Interviewer: The target is a lipocalin-like domain-containing protein from Filimonas: MSVKKRLFTWMGIAAMGSFAFYACSKEEETTNGLEVYSQSVLGRWNVVYQGQFNNTDTTRDTIVGTDADFMDFGKNDTVMSNTILFGEDTSPFTILNVQRFLIGADTVHNASLVSGMLNLYIRQPLTDSTYTQWWVDLKKAD

The starting nanobody is: QVQLVESGGGLVQAEGSLRLSCLVSGDGFSVALLGWYRQAPGKQREFVARIYRESNIEYADSVRGRFTISKDNSKKTLYLQMGSLQPEDTAVYYCRLLLRRQYWGQGTQVTVSS

The predicted pose of the binder on its target:
């Protein structure tokens, strides 16, 4: 239930985006912070949960991850994936900022990266007020 | 490009059994979320069963204990074994694949006579 979830998880991108204080720390600190952030993303992540939903109906798919489900962000700027989000895939990736990645041709949103947990999603608009969202909750493997 | 083709539907008497098959062409069968849905005349499409990998299985309450979902990765085929069929199971049954986007088959008719 929502009590056990942290407020920031369901507050999503906006809360995390507001946390970044670019106005005060200018270009140099933003660049260094992004580099540190990018290093924390590297490596293998196991899928805890993944799923899909549409915000206009009650059909939801939430799936517990298996040992075969992962994303591995490599130092060679490629990510290997076994998820419903990307299938069995190897694609180039670029971390644009703490809120957005490019993986192949897809813009992927980072909802959170806290304490070895990484939440990613792709939202595809269907109309002005409706959308489909694919998401994955990842835990750092070590 | 993914295509799904259902087969195995037909007319069966109450308490009978049928086995539906869904052949999937294209990549990603083993890592997709696969499922069966059904739509009776005048009703909305409803969930029947789903399977992720080989072990994450869920059934609608109305079919639990009577239907079994399974798959064969080497044949890229999803199955639904339906037992103890009742007239209320009469519907068009659809195969669904979820991997990056949602794919549906064209459906196969199941008719259960009393």

Designer: All structures and binding outcomes here are computed predictions, not assay results.

Interviewer: Do the binder replacements Ser30→His and Tyr52→Ser weaken predicted binding?

Designer: Yes, greatly, and no reliable pose emerges. Ser30 in CDR1 only grazes target Glu88, but Tyr52 in CDR2 hydrogen-bonds to target Gln50 and Asp69 and rests against Ile63 and Ile84. Losing that ring probably costs more, though the replacements come together.

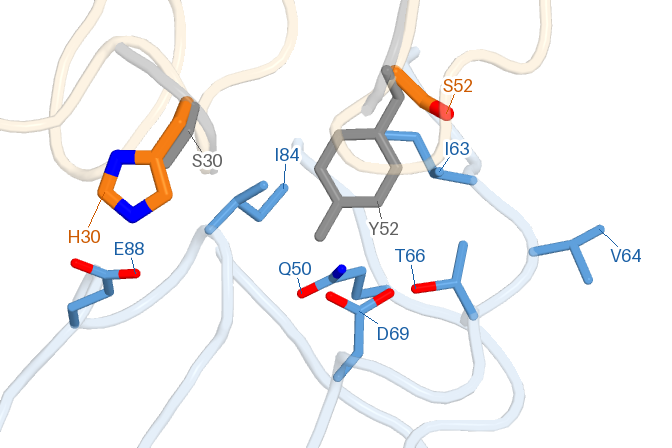
Tyr52→Ser and Ser30→His on the starting pose, with old side chains gray, new ones orange and target residues, including Gln50, Asp69 and Glu88, blue. Throughout, dashed lines are the polar contacts of just the one model drawn; the description keeps to bonds found in a majority of the models.

Interviewer: Would you keep the Leu33→Ile variant or drop it?

Designer: Drop it; predicted binding suffers. Leu33 in CDR1 lies against target Asp61 and Ile63. Isoleucine branches nearer the backbone and may fit less well, but this variant's placement is uncertain.

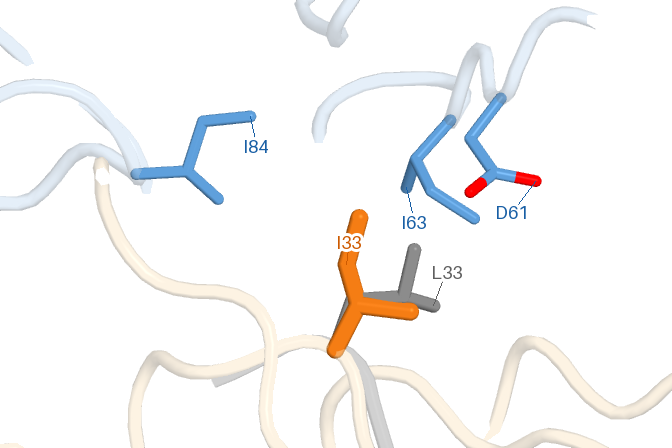
Leu33→Ile beside target Asp61, Ile63 and Ile84.

Interviewer: With Tyr52→Asn and Arg100→Ile, is the modelled hold tighter?

Designer: Seemingly not; its predicted grip loosens sharply, with no dependable pose. Arg100 in CDR3 forms a salt bridge with target Asp106 and uses its backbone to hydrogen-bond to Ile84 and Trp134. Removing its charge along with the binder's Tyr52 ring plausibly weakens two anchors.

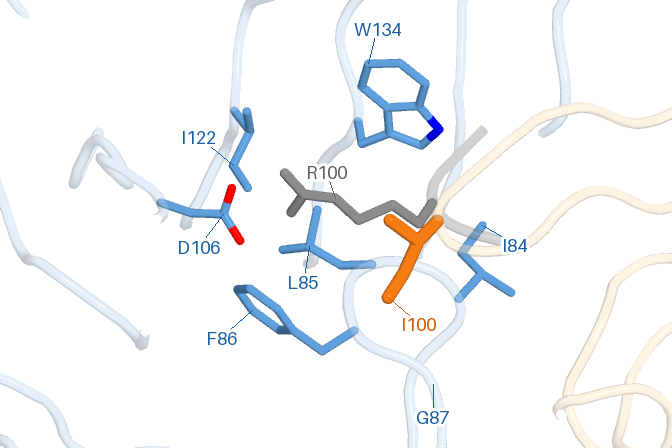
Arg100→Ile on the starting pose, near target Ile84, Asp106 and Trp134.

Interviewer: Might Leu99→Asn with Arg101→Ile make a weaker predicted binder?

Designer: Not weaker; computed to be stronger, in fact, so this becomes the parent for further replacements. Leu99's packing against target Ile84 and Gly87 gives way to glancing contacts, and either residue at binder position 101 just brushes target Trp134. Binder Arg100 loses its backbone bond to Ile84, but Tyr52 gains target Thr66 and Arg53 bonds to target Asn82, which may compensate.

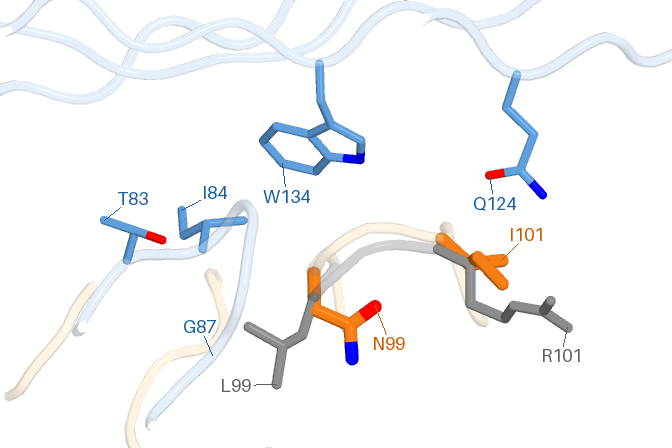
Leu99→Asn and Arg101→Ile near target Ile84, Gly87 and Trp134.

Interviewer: Would you keep Val31→Ile, Tyr52→His, Asn99→Tyr and Arg100→Lys together?

Designer: Keep them as the new parent; predicted binding improves. Ile31 presses on target Asn82 and Thr83, which valine only skims. Tyr99 meets target Gly87 and bonds to Glu88's backbone. Lys100 trades target Asp106 for Asp89, lies along Phe86 and Gly87, and restores the Ile84 backbone bond. His52 retains hydrophobic contacts but loses tyrosine's hydrogen bonds. No single replacement can take the credit.

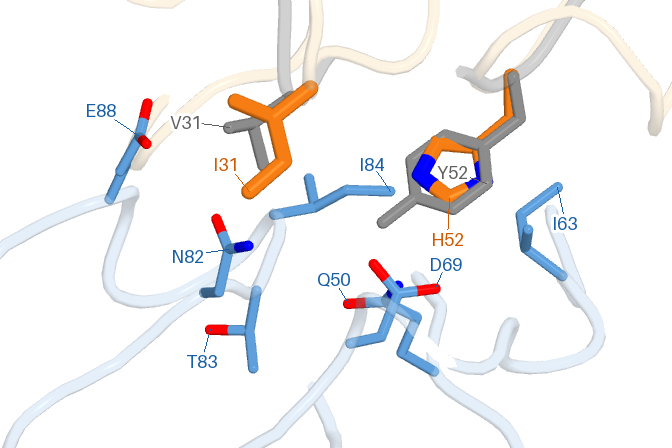
Tyr52→His and Val31→Ile near target Ile63, Asn82, Thr83 and Ile84.

Interviewer: Do Arg50→Asn, Arg53→Glu, Arg96→Lys and Lys100→Val tighten the predicted hold?

Designer: No; the modelled grip is far looser and the pose unresolved. In the parent, Arg50 and Arg96 pair with target Asp61, Arg53 with target Asp69, and Lys100 with target Asp89. Removing or reversing positive charges probably suits this acidic surface poorly.

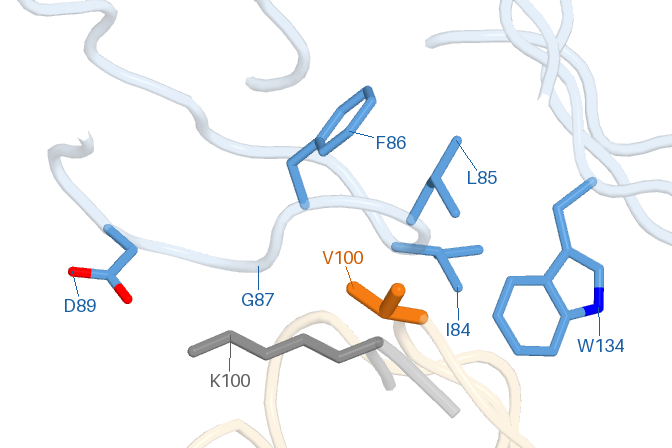
Lys100→Val on the parent's pose, near target Phe86, Gly87 and Asp89.

Interviewer: Could you tell me whether Ser30→Arg with Gln102→Glu weakens modelled binding?

Designer: It is predicted to be stronger, and both carry forward. Neither residue at binder position 30 makes steady contact here, and Glu102 just skims target Gln52, as glutamine does. With small gains and losses elsewhere, the contacts don't explain the improvement.

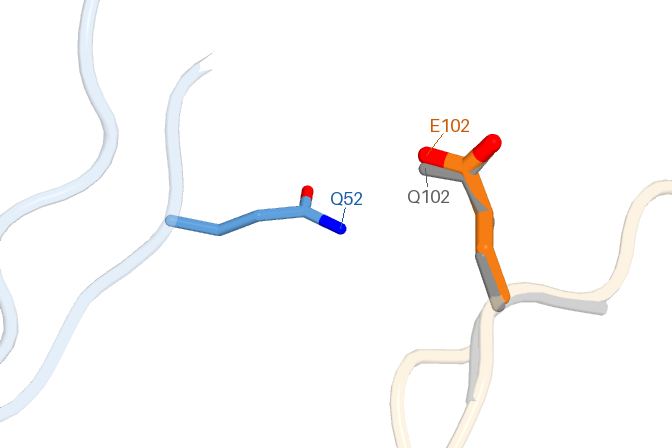
Gln102→Glu beside target Gln52.

Interviewer: Keep or drop Ile31→Val, His52→Tyr, Tyr99→Ile and Lys100→Arg?

Designer: Drop them; predicted binding suffers badly, even though Tyr52 regains its hydrogen bonds. Ile99 lacks the bond to target Glu88's backbone, and Arg100 pairs with target Asp106 instead of Asp89. Those CDR3 contacts may matter more, though this variant doesn't isolate them.

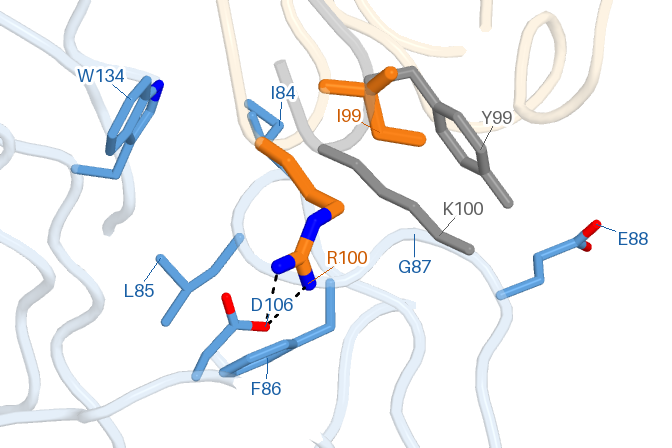
Lys100→Arg and Tyr99→Ile near target Gly87, Glu88 and Asp106.

Interviewer: Is the Ile101→Arg variant expected to hold on more tightly?

Designer: Seemingly yes, by prediction, and it becomes the parent. Ile101 has no steady contact, and arginine merely brushes target Trp134, while binder Ile31 gains target Asn82. Extra positive charge may help, but the contacts offer little explanation.

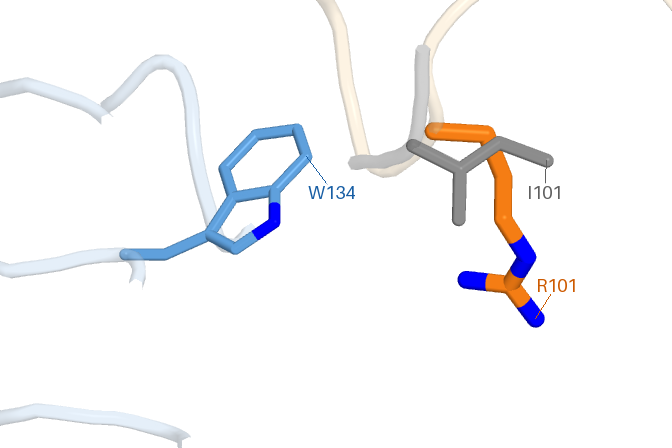
Ile101→Arg beside target Trp134.

Interviewer: Does Tyr99→His make a weaker predicted binder?

Designer: Yes, it is computed to be weaker. Both rings rest on target Gly87, but histidine loses the hydrogen bond to Glu88's backbone, presumably because it lacks the reach of tyrosine's hydroxyl.

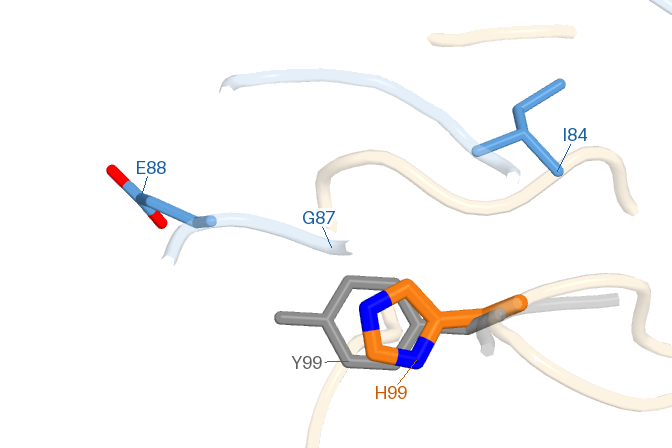
Tyr99→His near target Ile84, Gly87 and Glu88.

Interviewer: Would you keep Arg53→Trp with Arg96→His?

Designer: Drop them; predicted binding falls steeply, with no trustworthy pose. Arg53 engages target Thr66 and Asp69, and Arg96 engages target Gln52 and Asp61. Each supplies a hydrogen bond and a salt bridge, which largely neutral rings are unlikely to reproduce.

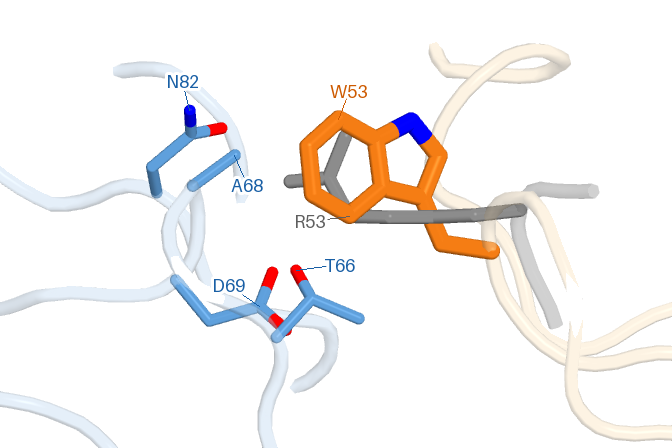
Arg53→Trp on the parent's pose, near target Thr66 and Asp69.

Interviewer: Do Ile31→Pro and Ser55→Asp give a tighter modelled hold?

Designer: Seemingly not; the predicted grip loosens greatly. Pro31 retains target Glu88 but loses Asn82 and Gly87, and binder Arg53 lets go of target Thr66. Binder position 55 has no steady contact either way. Proline may distort CDR1, or the acidic target may repel aspartate.

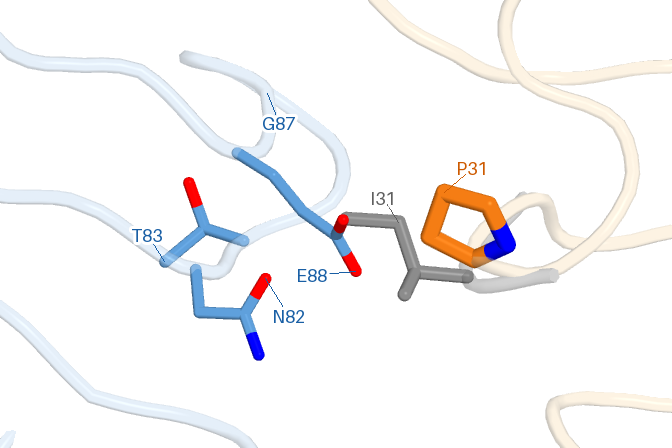
Ile31→Pro near target Asn82, Gly87 and Glu88.

Interviewer: I wonder whether Ile31→Gln with His52→Asn weakens predicted binding.

Designer: Yes, by a lot, leaving the placement uncertain. Ile31 sits against target Asn82, Gly87 and Glu88, and His52 against target Ile63 and Ile84. Polar amides probably replace that packing poorly.

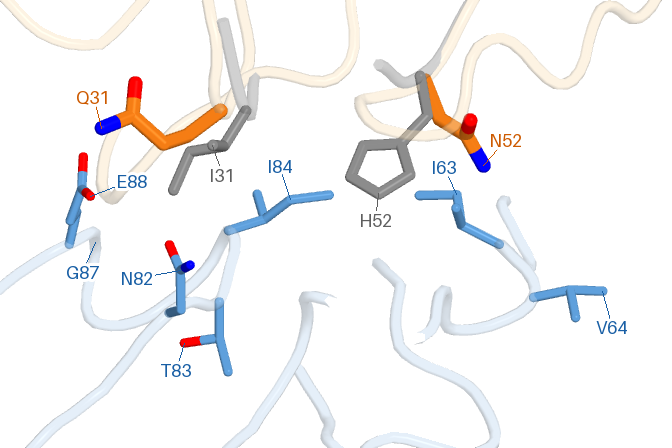
His52→Asn and Ile31→Gln on the parent's pose, near target Ile63, Asn82 and Ile84.

Interviewer: Keep or drop Leu33→Lys with His52→Val?

Designer: Drop them; computed binding is far poorer, without a settled pose. Both parent residues cover target Ile63. Lysine might seem suited to nearby target Asp61, but burying its charge while removing the histidine ring could spoil the hydrophobic fit.

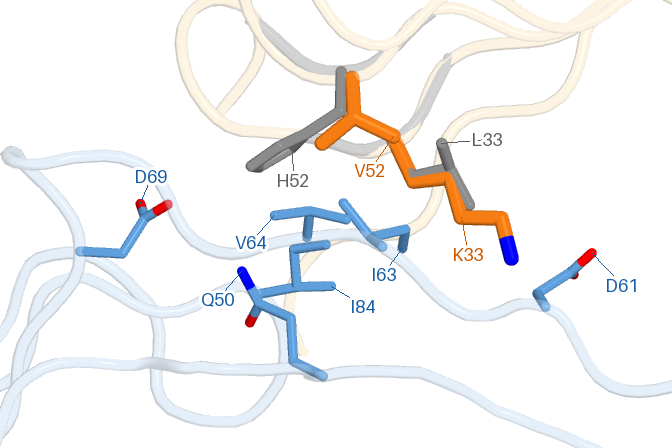
His52→Val and Leu33→Lys on the parent's pose, near target Asp61, Ile63 and Ile84.

Interviewer: Is the predicted hold tighter with Ile31→Ser, Arg50→Ser, His52→Ser and Arg53→Tyr?

Designer: No, it is modelled as far looser, and no clear pose emerges. The charges that pair with target Asp61 and Asp69 disappear, and serines are probably too small to preserve the packing.

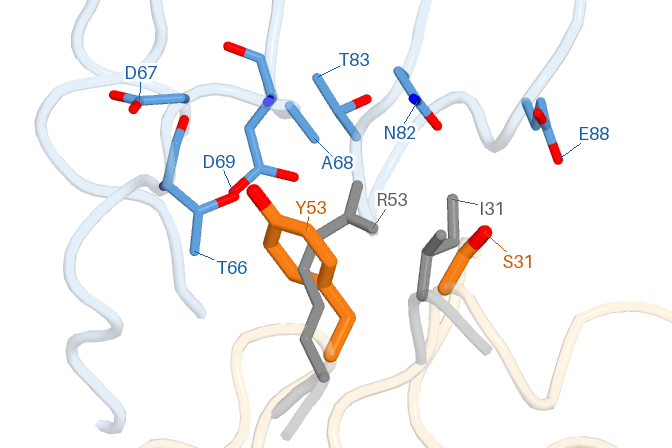
Arg53→Tyr and Ile31→Ser on the parent's pose, near target Thr66, Asp69 and Asn82.

Interviewer: Might Arg30→Lys with Leu33→Ile weaken computed binding?

Designer: Yes, it predicts weaker. In this parent, Arg30 forms a salt bridge with target Glu88, which lysine doesn't maintain. Ile33 exchanges target Asp61 for Ile84, while binder His52 loses Ile84. Since Leu33→Ile alone is unfavorable in the starting design, it probably contributes.

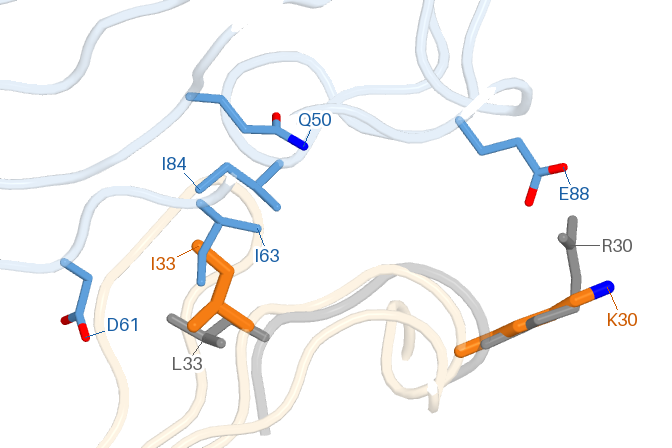
Leu33→Ile and Arg30→Lys near target Asp61, Ile63, Ile84 and Glu88.

Interviewer: Would you keep Arg50→Tyr with Leu98→Val?

Designer: Drop them; predicted binding suffers heavily. Tyr50 leans on target Ile63 but gives up the Asp61 salt bridge. The shorter Val98 retains target Ile84 and Trp134 but misses Gln52. I suspect the lost charge, though either replacement could matter.

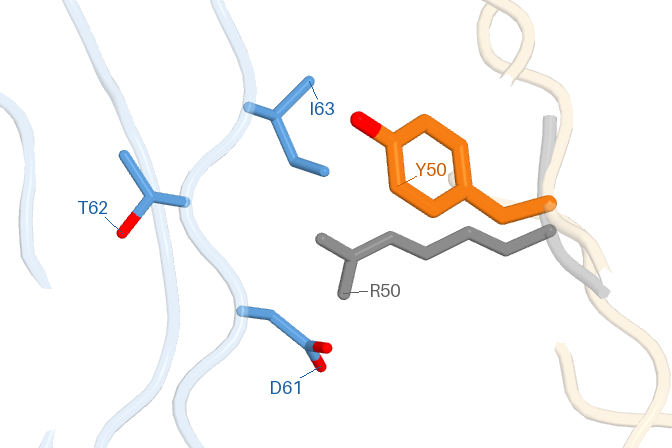
Arg50→Tyr near target Asp61, Thr62 and Ile63.

Interviewer: Do Ile31→Val, Tyr99→Arg, Lys100→Ile and Arg101→Thr tighten the modelled hold?

Designer: Seemingly not; the predicted grip is much looser and the pose unreliable. The binder loses the tyrosine that bonds to target Glu88 and the lysine that pairs with Asp89, which plausibly unseats CDR3.

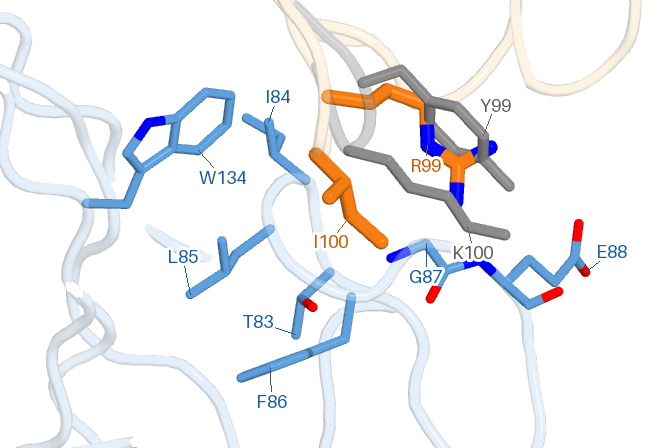
Lys100→Ile and Tyr99→Arg on the parent's pose, near target Phe86, Gly87 and Glu88.

Interviewer: Which design comes out best?

Designer: The one carrying Ser30→Arg, Val31→Ile, Tyr52→His, Leu99→Tyr, Arg100→Lys and Gln102→Glu, with Arg101 restored. Its interface is confidently modelled, and its predicted binding is far better than the starting design's: QVQLVESGGGLVQAEGSLRLSCLVSGDGFRIALLGWYRQAPGKQREFVARIHRESNIEYADSVRGRFTISKDNSKKTLYLQMGSLQPEDTAVYYCRLLYKREYWGQGTQVTVSS

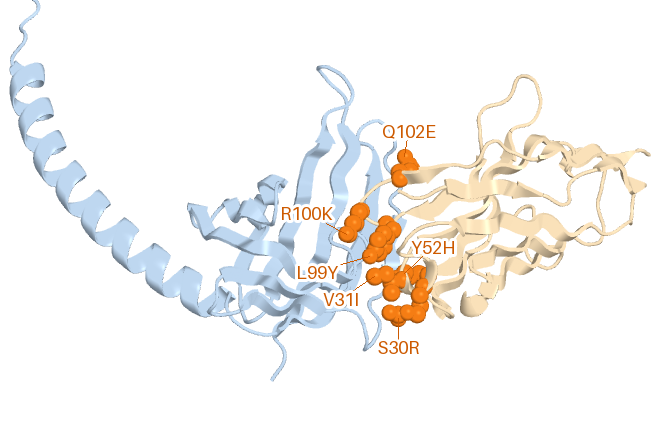
The final complex, with the target pale blue, the binder pale orange and side chains that differ from the start as orange spheres.

Interviewer: What does this target want from a binder?

Designer: The predictions favor positive side chains facing its acids: binder Arg50 and Arg96 at target Asp61, Arg53 at Asp69, Lys100 at Asp89, and Arg30 at Glu88. They also favor close packing, with binder Leu33 and a ring at position 52 over target Ile63, Leu98 against target Ile84 and Trp134, and Ile31 beside target Gly87. In CDR3, Tyr99 and the backbone of Lys100 supply hydrogen bonds to the target's backbone.

They disfavor stripping those charges, putting small side chains at binder position 52, or placing proline or polar residues at 31, though that evidence comes from combined replacements. Even Leu33→Ile and Tyr99→His each lower predicted binding alone, so shape and reach appear to matter alongside charge.